Interviewer: The starting design is a nanobody against a STAS domain-containing protein from an unclassified Streptomyces.

The target sequence: MSHHEPRRDDASPLPVLAPAGDLDHDSLDPWRTAIDDAVTTHGGLVLDAGGITFADSAFLQVVIATHHAADLRIAALPPGVRRLFAVVGVDTFLNLYATVDDALAAPPSA

The starting nanobody: QVQLVESGGGSVQPGESLRLSCQASGRNVLILTAAWYRQAPGKQRELVARIDLAGNTEYGDSAWGRFTISRDNTRNTVYLQMTSLNVEDTAVYYCNGAILRFGPDEEIDDYWGRGTQVTVSS

Co-folded model of the target and the binder:
Amino acid sequence: MSHHEPRRDDASPLPVLAPAGDLDHDSLDPWRTAIDDAVTTHGGLVLDAGGITFADSAFLQVVIATHHAADLRIAALPPGVRRLFAVVGVDTFLNLYATVDDALAAPPSA
Amino acid sequence: QVQLVESGGGSVQPGESLRLSCQASGRNVLILTAAWYRQAPGKQRELVARIDLAGNTEYGDSAWGRFTISRDNTRNTVYLQMTSLNVEDTAVYYCNGAILRFGPDEEIDDYWGRGTQVTVSS
């Protein structure tokens, strides 16, 4: 087996954003801004979902739109949000990871 | 109450273009899968185009190569761009969609718009 040093993608590491609590129409605006900044500056982000307690259509719209525009990785979905994603079917195309470390280690998706 | 509302229909001459819009009204809703159907008088309703949340599309035979379905999830809106229209495209165009509603429980139901008339005549 040959050993080689893989060429690192030397782009800056993706930023990690960790919203907490309810993410709904009333609470999502600061996170929209942070996500837009990450997309503009880094071409993507890791969303640490571990602190999310509730999500509605506003959150779903943001993650779907961000996925189509950028390298969005979502880590640590709580069981309730994971069930919502499955009901809606977004789990079939969103990039989901068990942990933030897994998401950061993943190769860029295209 | 949730509704699908079409707009953009009208009368045009052969060879012209139209863009139809279909918007879900209501609070805290998301269009999941959406489609455009059409029905000319005396004919069966037929699929024109379908799109899912991932952006995958399917086109009916009559639309292939001339029509494009797209969506803007931030506006809960689905579009049908129609080009190179001919008289056989004259029909009522209907928006159809599965819509997720948030409330005490999440609910998914199928909805139809009232339709918008497209008329192509010289």
């Amino acid at each position: 087996m040959s050993h080689h040093e893989p060429r690192r993608d030397d782009a800056s590491p993706l930023p990690v954003l960790a919203p907490a609590g309810d993410l709904d129409h009333d609470s999502l605006d600061p996170w929209r801004t942070a996500i837009d900044d990450a997309v503009t500056t880094h071409g993507g982000l890791v969303l640490d979902a571990g602190g999310i307690t509730f999500a509605d259509s506003a959150f779903l719209q943001v993650v779907i739109a961000t996925h189509h525009a950028a390298d969005l990785r979502i880590a640590a979905l709580p069981p309730g949000v994971r069930r919502l994603f499955a009901v809606v079917g977004v789990d079939t195309f969103l990039n989901l990871y068990a942990t933030v470390d897994d998401a950061l280690a993943a190769p860029p998706s295209a | 109450q949730v509704q699908l509302v079409e707009s953009g229909g009208g009368s045009v001459q052969p060879g012209e273009s139209l863009r139809l819009s279909c918007q879900a009204s209501g609070r805290n809703v998301l269009i999941l899968t959406a489609a455009w159907y059409r029905q000319a008088p005396g004919k069966q309703r037929e699929l024109v185009a379908r799109i899912d949340l991932a952006g995958n599309t399917e086109y009916g035979d009559s639309a292939w190569g001339r029509f494009t379905i797209s969506r803007d999830n931030t506006r809960n809106t689905v579009y049908l761009q129609m080009t190179s229209l001919n008289v056989e495209d004259t029909a009522v165009y209907y928006c159809n969609g599965a819509i997720l509603r948030f409330g005490p429980d999440e609910e998914i139901d199928d909805y139809w718009g009232r339709g918008t008339q497209v008329t192509v005549s010289s």

How does it sit on the target?

Designer: All the structures and binding outcomes here are computed, not measured. Numbering runs sequentially along each chain and follows no antibody scheme. In the binder's CDR1, Asn28 lies against target Asp56 and hydrogen-bonds to the backbone and side chain of target Ser57, while Leu30 rests on target Leu60. In CDR2, Leu53 meets target Ile64 and Phe93 and makes a backbone hydrogen bond to target His68; its neighbour Ala54 also touches Phe93. Framework Asn73 makes a backbone hydrogen bond to target Gln61. CDR3 contributes Phe102 and Glu106.

Interviewer: What happens with Phe102Val + Glu106Leu in the binder?

Designer: Phe102 spans target Asp56, Ser57, Leu60 and Leu84, and Glu106 also leans on Leu84. This design comes out behind the start in the prediction, and its position on the target is uncertain. Valine may be too small to replace the ring, though the two substitutions are not separated here.

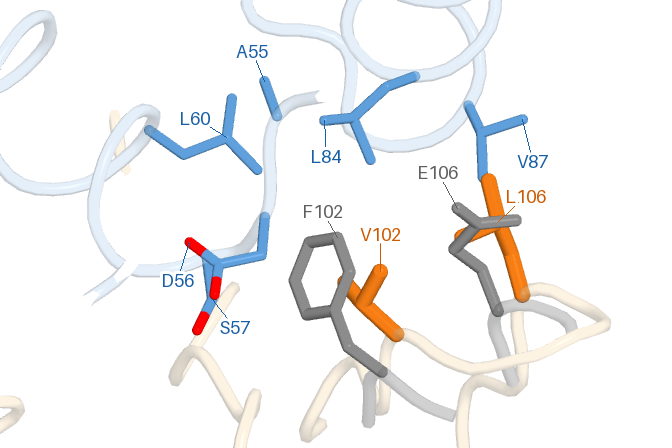
Phe102Val + Glu106Leu near target Asp56, Leu60 and Leu84, with old side chains gray, new ones orange and target residues blue. Only one of the repeated predictions is pictured each time, with dashes for its possible hydrogen bonds; a bond that most other predictions lack is treated as absent in the text.

Interviewer: And Leu30Phe + Leu100Phe?

Designer: Leu30 sits on target Leu60, while Leu100 in CDR3 only grazes target Leu60, Leu84 and Val88. The design is predicted to bind far more weakly than the start. No reliable pose emerges, so crowding by the added rings is only a possibility.

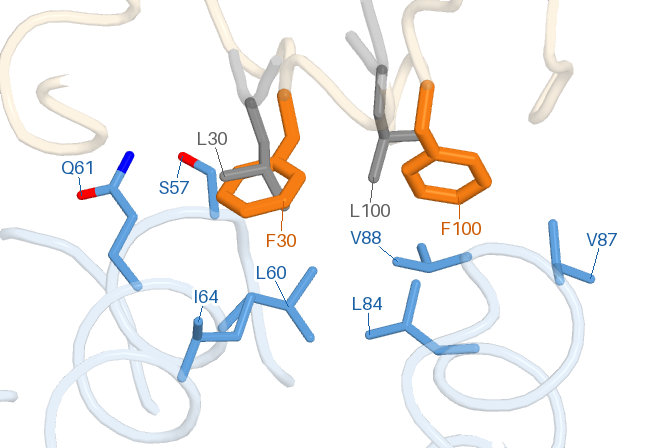
Leu30Phe + Leu100Phe with target Leu60, Ile64, Leu84 and Val88.

Interviewer: What does Ala54Ser do?

Designer: The methyl group of Ala54 rests against target Phe93. With serine, the modelled interface deteriorates and the binder cannot be placed with confidence. A hydroxyl is costly to remove from water, and it may find no partner beside that ring.

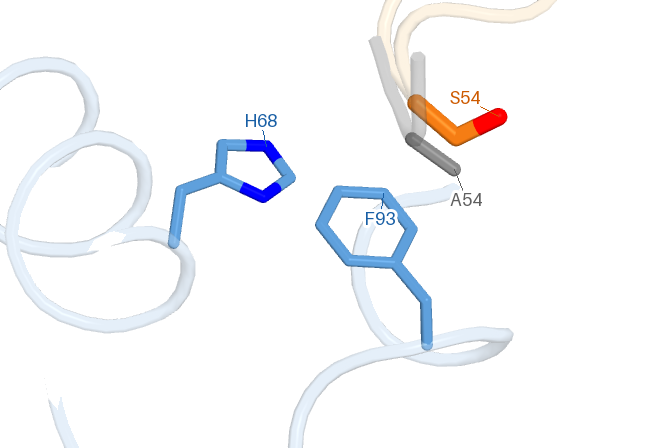
Ala54Ser beside target His68 and Phe93.

Interviewer: How about Leu30Phe alone?

Designer: It replaces the leucine on target Leu60, and the prediction is about level with the start, which remains the best design so far. The binder adopts a different pose, with Phe30 against target Val87 and Val88, so this does not show that a ring fits the original site. It does suggest that the earlier pair suffers from Leu100Phe or from the combination.

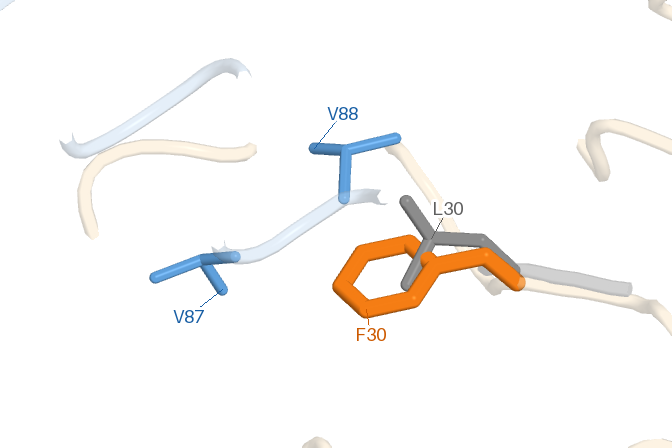
Leu30Phe by target Val87 and Val88, with the old binder laid onto the new pose.

Interviewer: What comes of Asn28Ser + Phe102Tyr?

Designer: Asn28 touches target Asp56 and hydrogen-bonds to Ser57; Phe102 covers both of those plus target Leu60 and Leu84. The design falls far behind in the prediction, without a dependable pose. Serine may be too short for the hydrogen bonds, or tyrosine's hydroxyl may not fit.

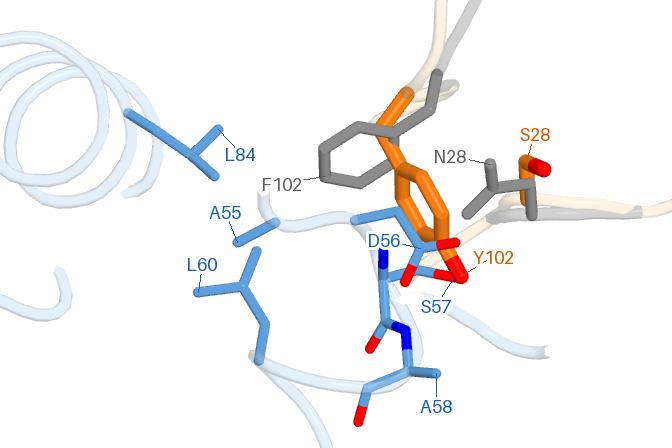
Asn28Ser + Phe102Tyr laid onto the earlier design's pose, near target Asp56, Ser57, Leu60 and Leu84.

Interviewer: What about Ala54Tyr?

Designer: This swaps the methyl on target Phe93 for a large ring. The modelled interface deteriorates sharply, leaving the binder's placement in doubt. Aromatic rings can stack favorably, but there may be too little room here.

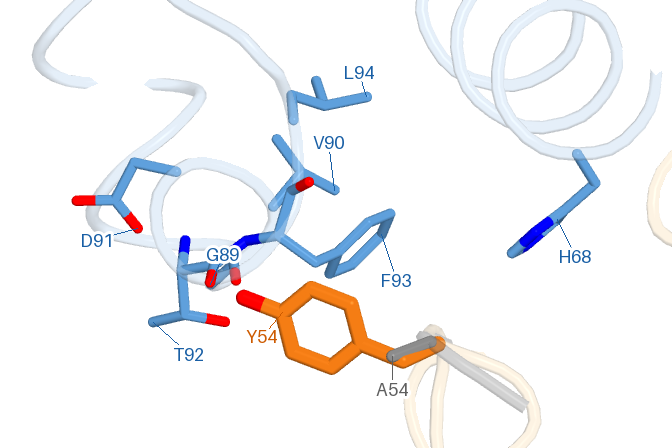
Ala54Tyr laid onto the earlier design's pose, near target His68, Val90 and Phe93.

Interviewer: And Asn28Asp + Ile108Leu?

Designer: Asn28 has those hydrogen bonds to target Ser57, whereas Ile108 in CDR3 just brushes target Val87. Predicted binding is much weaker, and the pose is unresolved. Aspartate lacks the amide's hydrogen-bond donor and would put a negative charge beside target Asp56. That is a plausible cause, but Ile108Leu may contribute.

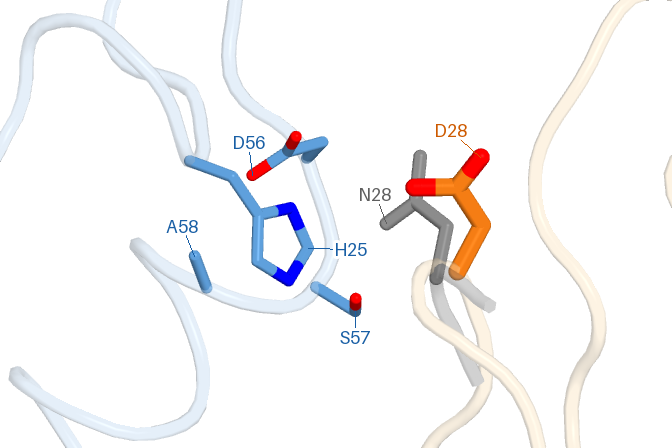
Asn28Asp near target His25, Asp56, Ser57 and Ala58.

Interviewer: How does Phe102Leu fare?

Designer: It removes the ring lying across target Asp56, Ser57, Leu60 and Leu84. The design is predicted to bind far more weakly than the start and has no settled position. Leucine is also hydrophobic, so the breadth and flatness of phenylalanine probably matter.

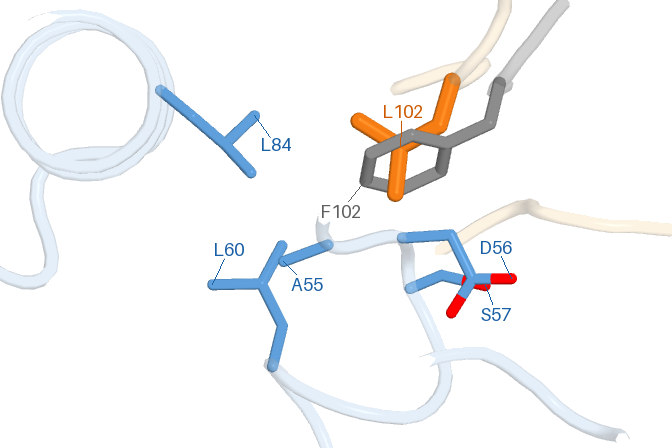
Phe102Leu with target Asp56, Ser57, Leu60 and Leu84.

Interviewer: What happens with Leu100Ala + Glu106Leu?

Designer: Leu100 skims target Leu60, Leu84 and Val88, and Glu106 lies against Leu84. The modelled interface improves, making this the best design so far, and both substitutions carry forward. Ala100 has no consistent contact, while Leu106 settles on target Val87. Elsewhere, binder Leu53 gains contact with target Val90 but loses its backbone hydrogen bond to His68. Leucine may suit this nonpolar patch better than charged glutamate, and alanine may give the loop room, but neither can be credited alone.

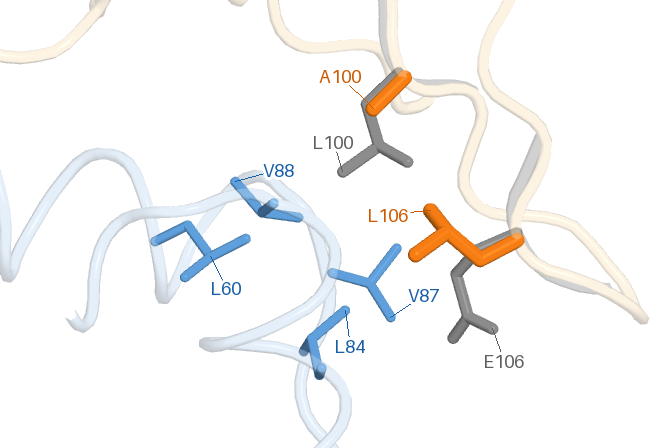
Leu100Ala + Glu106Leu near target Leu60, Leu84, Val87 and Val88.

Interviewer: What does Ala54Tyr do in this new background?

Designer: Ala54 still touches target Phe93. The design comes out far behind the best design so far in the prediction, again without a trustworthy pose. The CDR3 substitutions apparently make no room for tyrosine in CDR2.

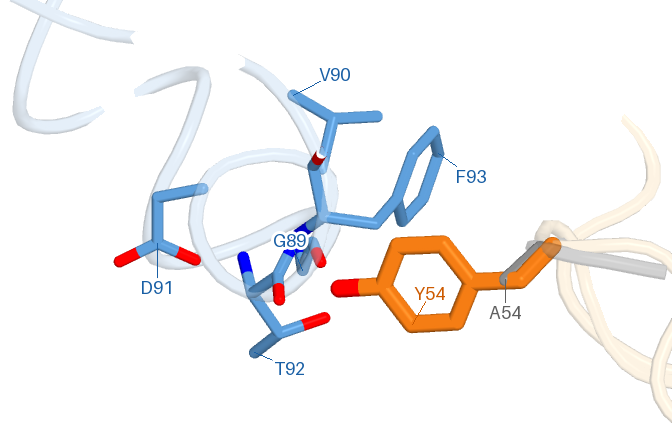
Ala54Tyr laid onto the earlier design's pose, beside target Val90, Asp91 and Phe93.

Interviewer: And Leu106Phe + Ile108Glu?

Designer: Both Leu106 and Ile108 now rest on target Val87. With them replaced, predicted binding is weaker. Phe106 reaches target Val87 and Val88, but Glu108 holds no lasting contact. Binder Leu30 adds target Ile64, binder Phe102 adds target Val88, and binder Leu53 regains its hydrogen bond to target His68. Those gains do not explain the result; trading a nonpolar contact for a charge at 108 may outweigh them.

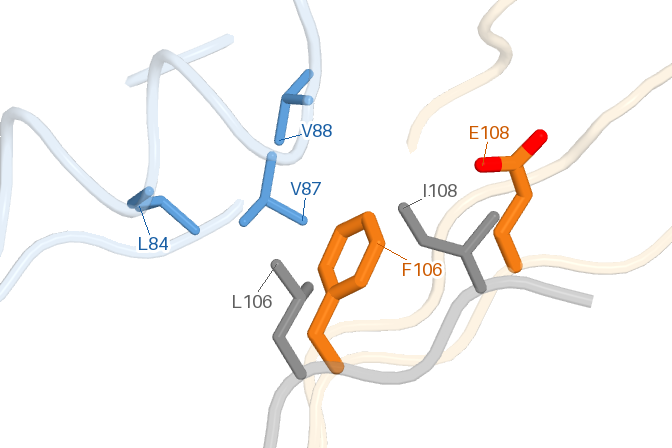
Leu106Phe + Ile108Glu with target Leu84, Val87 and Val88.

Interviewer: What comes of Leu53Asn + Ala98Arg?

Designer: Leu53 touches target Ile64, Val90 and Phe93, while Ala98 in CDR3 has no regular target partner. This design is predicted to bind more tightly and becomes the best design so far, so both are kept. Asn53 stays against Ile64 and Phe93 and recovers the backbone hydrogen bond to target His68. Target Gln61 gains a contact from binder Leu30 and a hydrogen bond from framework Asn76. The binder may seat better with asparagine, although Arg98, which also lacks a regular partner, could act indirectly.

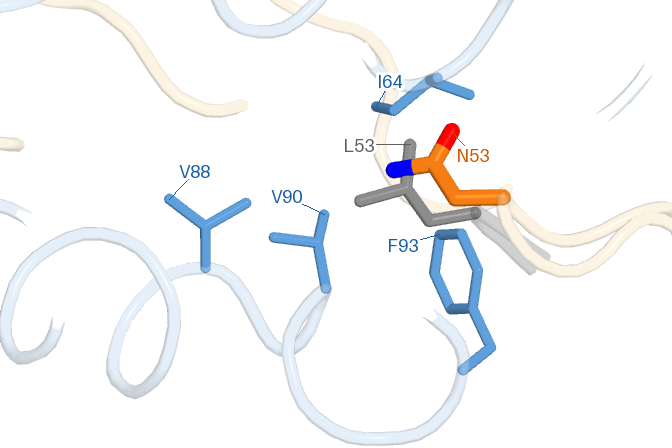
Leu53Asn near target Ile64, Val88, Val90 and Phe93.

Interviewer: How about Asn53Trp + Ile108Gln?

Designer: Asn53 engages target Ile64, Phe93 and His68, and Ile108 leans on target Val87. The modelled interface deteriorates greatly, and the pose is unclear. Tryptophan may be too bulky for its site, glutamine too polar for the valine, or both.

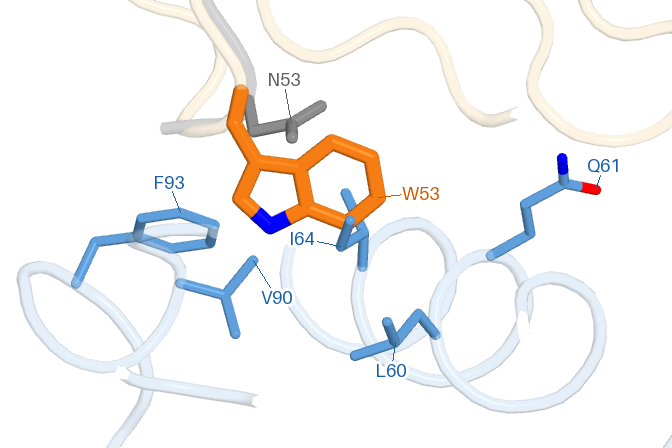
Asn53Trp laid onto the earlier design's pose, near target Gln61, Ile64 and Phe93.

Interviewer: And Leu32Tyr + Leu106Val?

Designer: Leu32 in CDR1 only just reaches target Val88, while Leu106 sits on target Val87. The prediction puts this design far behind and cannot place it reliably. Tyrosine might crowd Val88 or valine might fall short of Val87, but there are no contacts to decide between them.

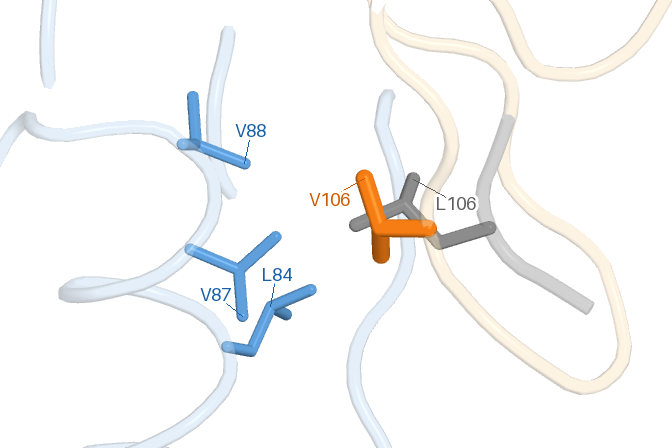
Leu106Val beside target Leu84, Val87 and Val88.

Interviewer: What does Ala54Thr do?

Designer: It replaces the alanine against target Phe93, and the design is predicted to bind far more weakly. Thr54 still touches Phe93 and makes a backbone hydrogen bond to target His68, but binder Asn53 loses contact with target Ile64. The branched side chain may nudge the loop out of position, costing more than the hydrogen bond returns.

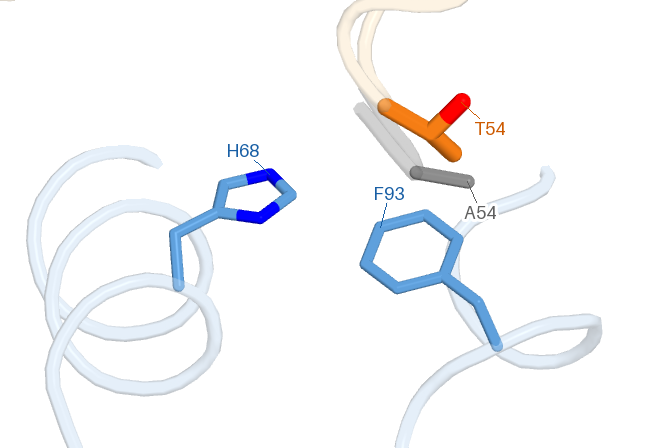
Ala54Thr with target His68 and Phe93.

Interviewer: How does Ile108Val fare?

Designer: Ile108 rests on target Val87, and valine is one carbon smaller. The design comes out behind in the prediction. Val108 only grazes Val87, which suggests that isoleucine's extra reach is useful.

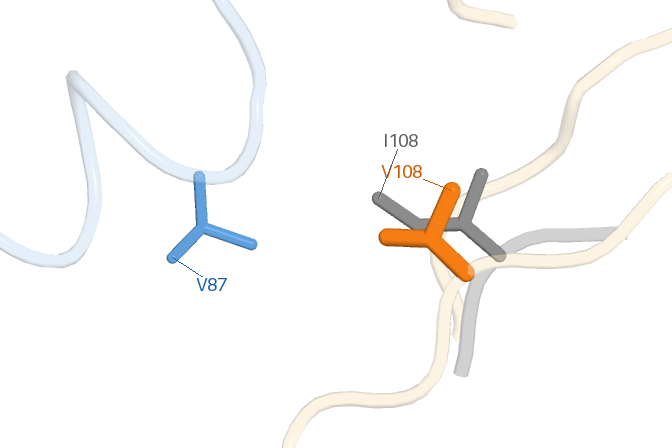
Ile108Val beside target Val87.

Interviewer: What about Gly55Leu?

Designer: Gly55 in CDR2 has no side chain and hardly meets target His68. The modelled interface improves, so Gly55Leu joins the best design so far. Leu55 lies against His68, and in CDR1 the backbone of binder Val29 gains a hydrogen bond to target Ser57. Leucine probably covers histidine surface that glycine leaves exposed.

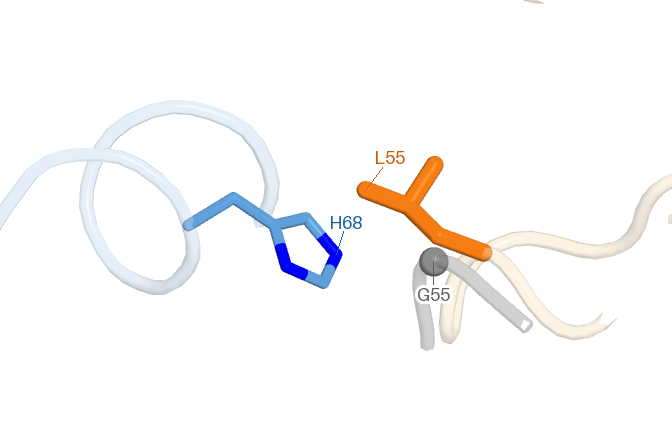
Gly55Leu beside target His68.

Interviewer: And Val29Gln + Ala54His?

Designer: Val29 has that backbone hydrogen bond to target Ser57, and Ala54 remains on target Phe93. Predicted binding is far weaker. The backbone of Gln29 bonds to target Ser57 and Gln61, and His54 touches target His68 and Phe93, but binder Asn28 loses a contact with target His25. Given the other substitutions at 54, histidine is the likelier cause, though it is not isolated.

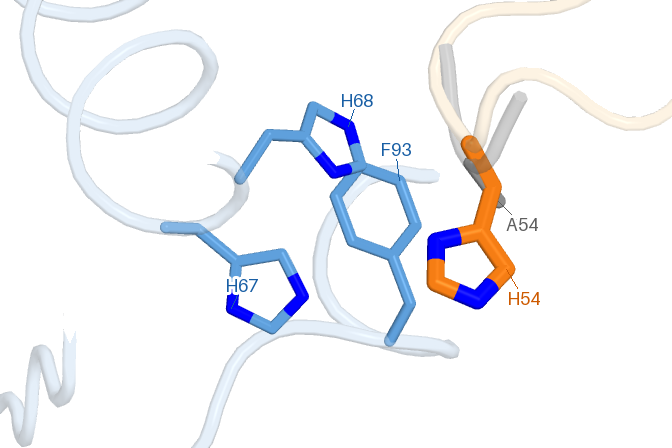
Ala54His near target His67, His68 and Phe93.

Interviewer: Which design is best overall?

Designer: The one carrying Leu53Asn + Gly55Leu + Ala98Arg + Leu100Ala + Glu106Leu. It comes out far ahead of the start in the prediction, with a confidently modelled interface.

Its sequence: QVQLVESGGGSVQPGESLRLSCQASGRNVLILTAAWYRQAPGKQRELVARIDNALNTEYGDSAWGRFTISRDNTRNTVYLQMTSLNVEDTAVYYCNGRIARFGPDLEIDDYWGRGTQVTVSS

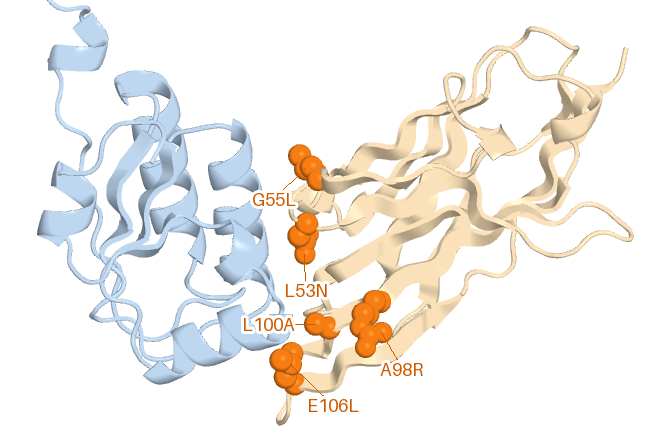
The whole final complex, with the target pale blue, the binder pale orange and the side chains that differ from the start as orange spheres.

Interviewer: So what does this target want from a binder?

Designer: The predictions favor hydrogen bonds around target Ser57 and Gln61, next to closely fitted nonpolar contacts. The binder's Asn28 amide and Val29 backbone serve Ser57, while framework Asn73 and Asn76 serve Gln61. Binder position 102 favors phenylalanine across target Asp56, Ser57, Leu60 and Leu84. Aliphatic side chains cover the helices: binder Leu30 on target Leu60, Gln61 and Ile64, Leu32 on target Val88, and Leu106 on target Val87. Isoleucine is preferred at 108, although it is not among the final design's main contacts.

In CDR2, they favor Asn53 against target Ile64 and Phe93, a small Ala54 on Phe93, and Leu55 on target His68. Of the retained substitutions, only Gly55Leu is supported on its own; the others come in pairs.

The predictions disfavor enlarging Ala54, replacing Phe102 and shortening Ile108. Less certainly, because the evidence is paired, they disfavor replacing Asn28, polar residues at 108, and large rings at 32, 53 or 100. Added contacts alone are a poor guide, since several designs gain them and are still predicted to bind more weakly.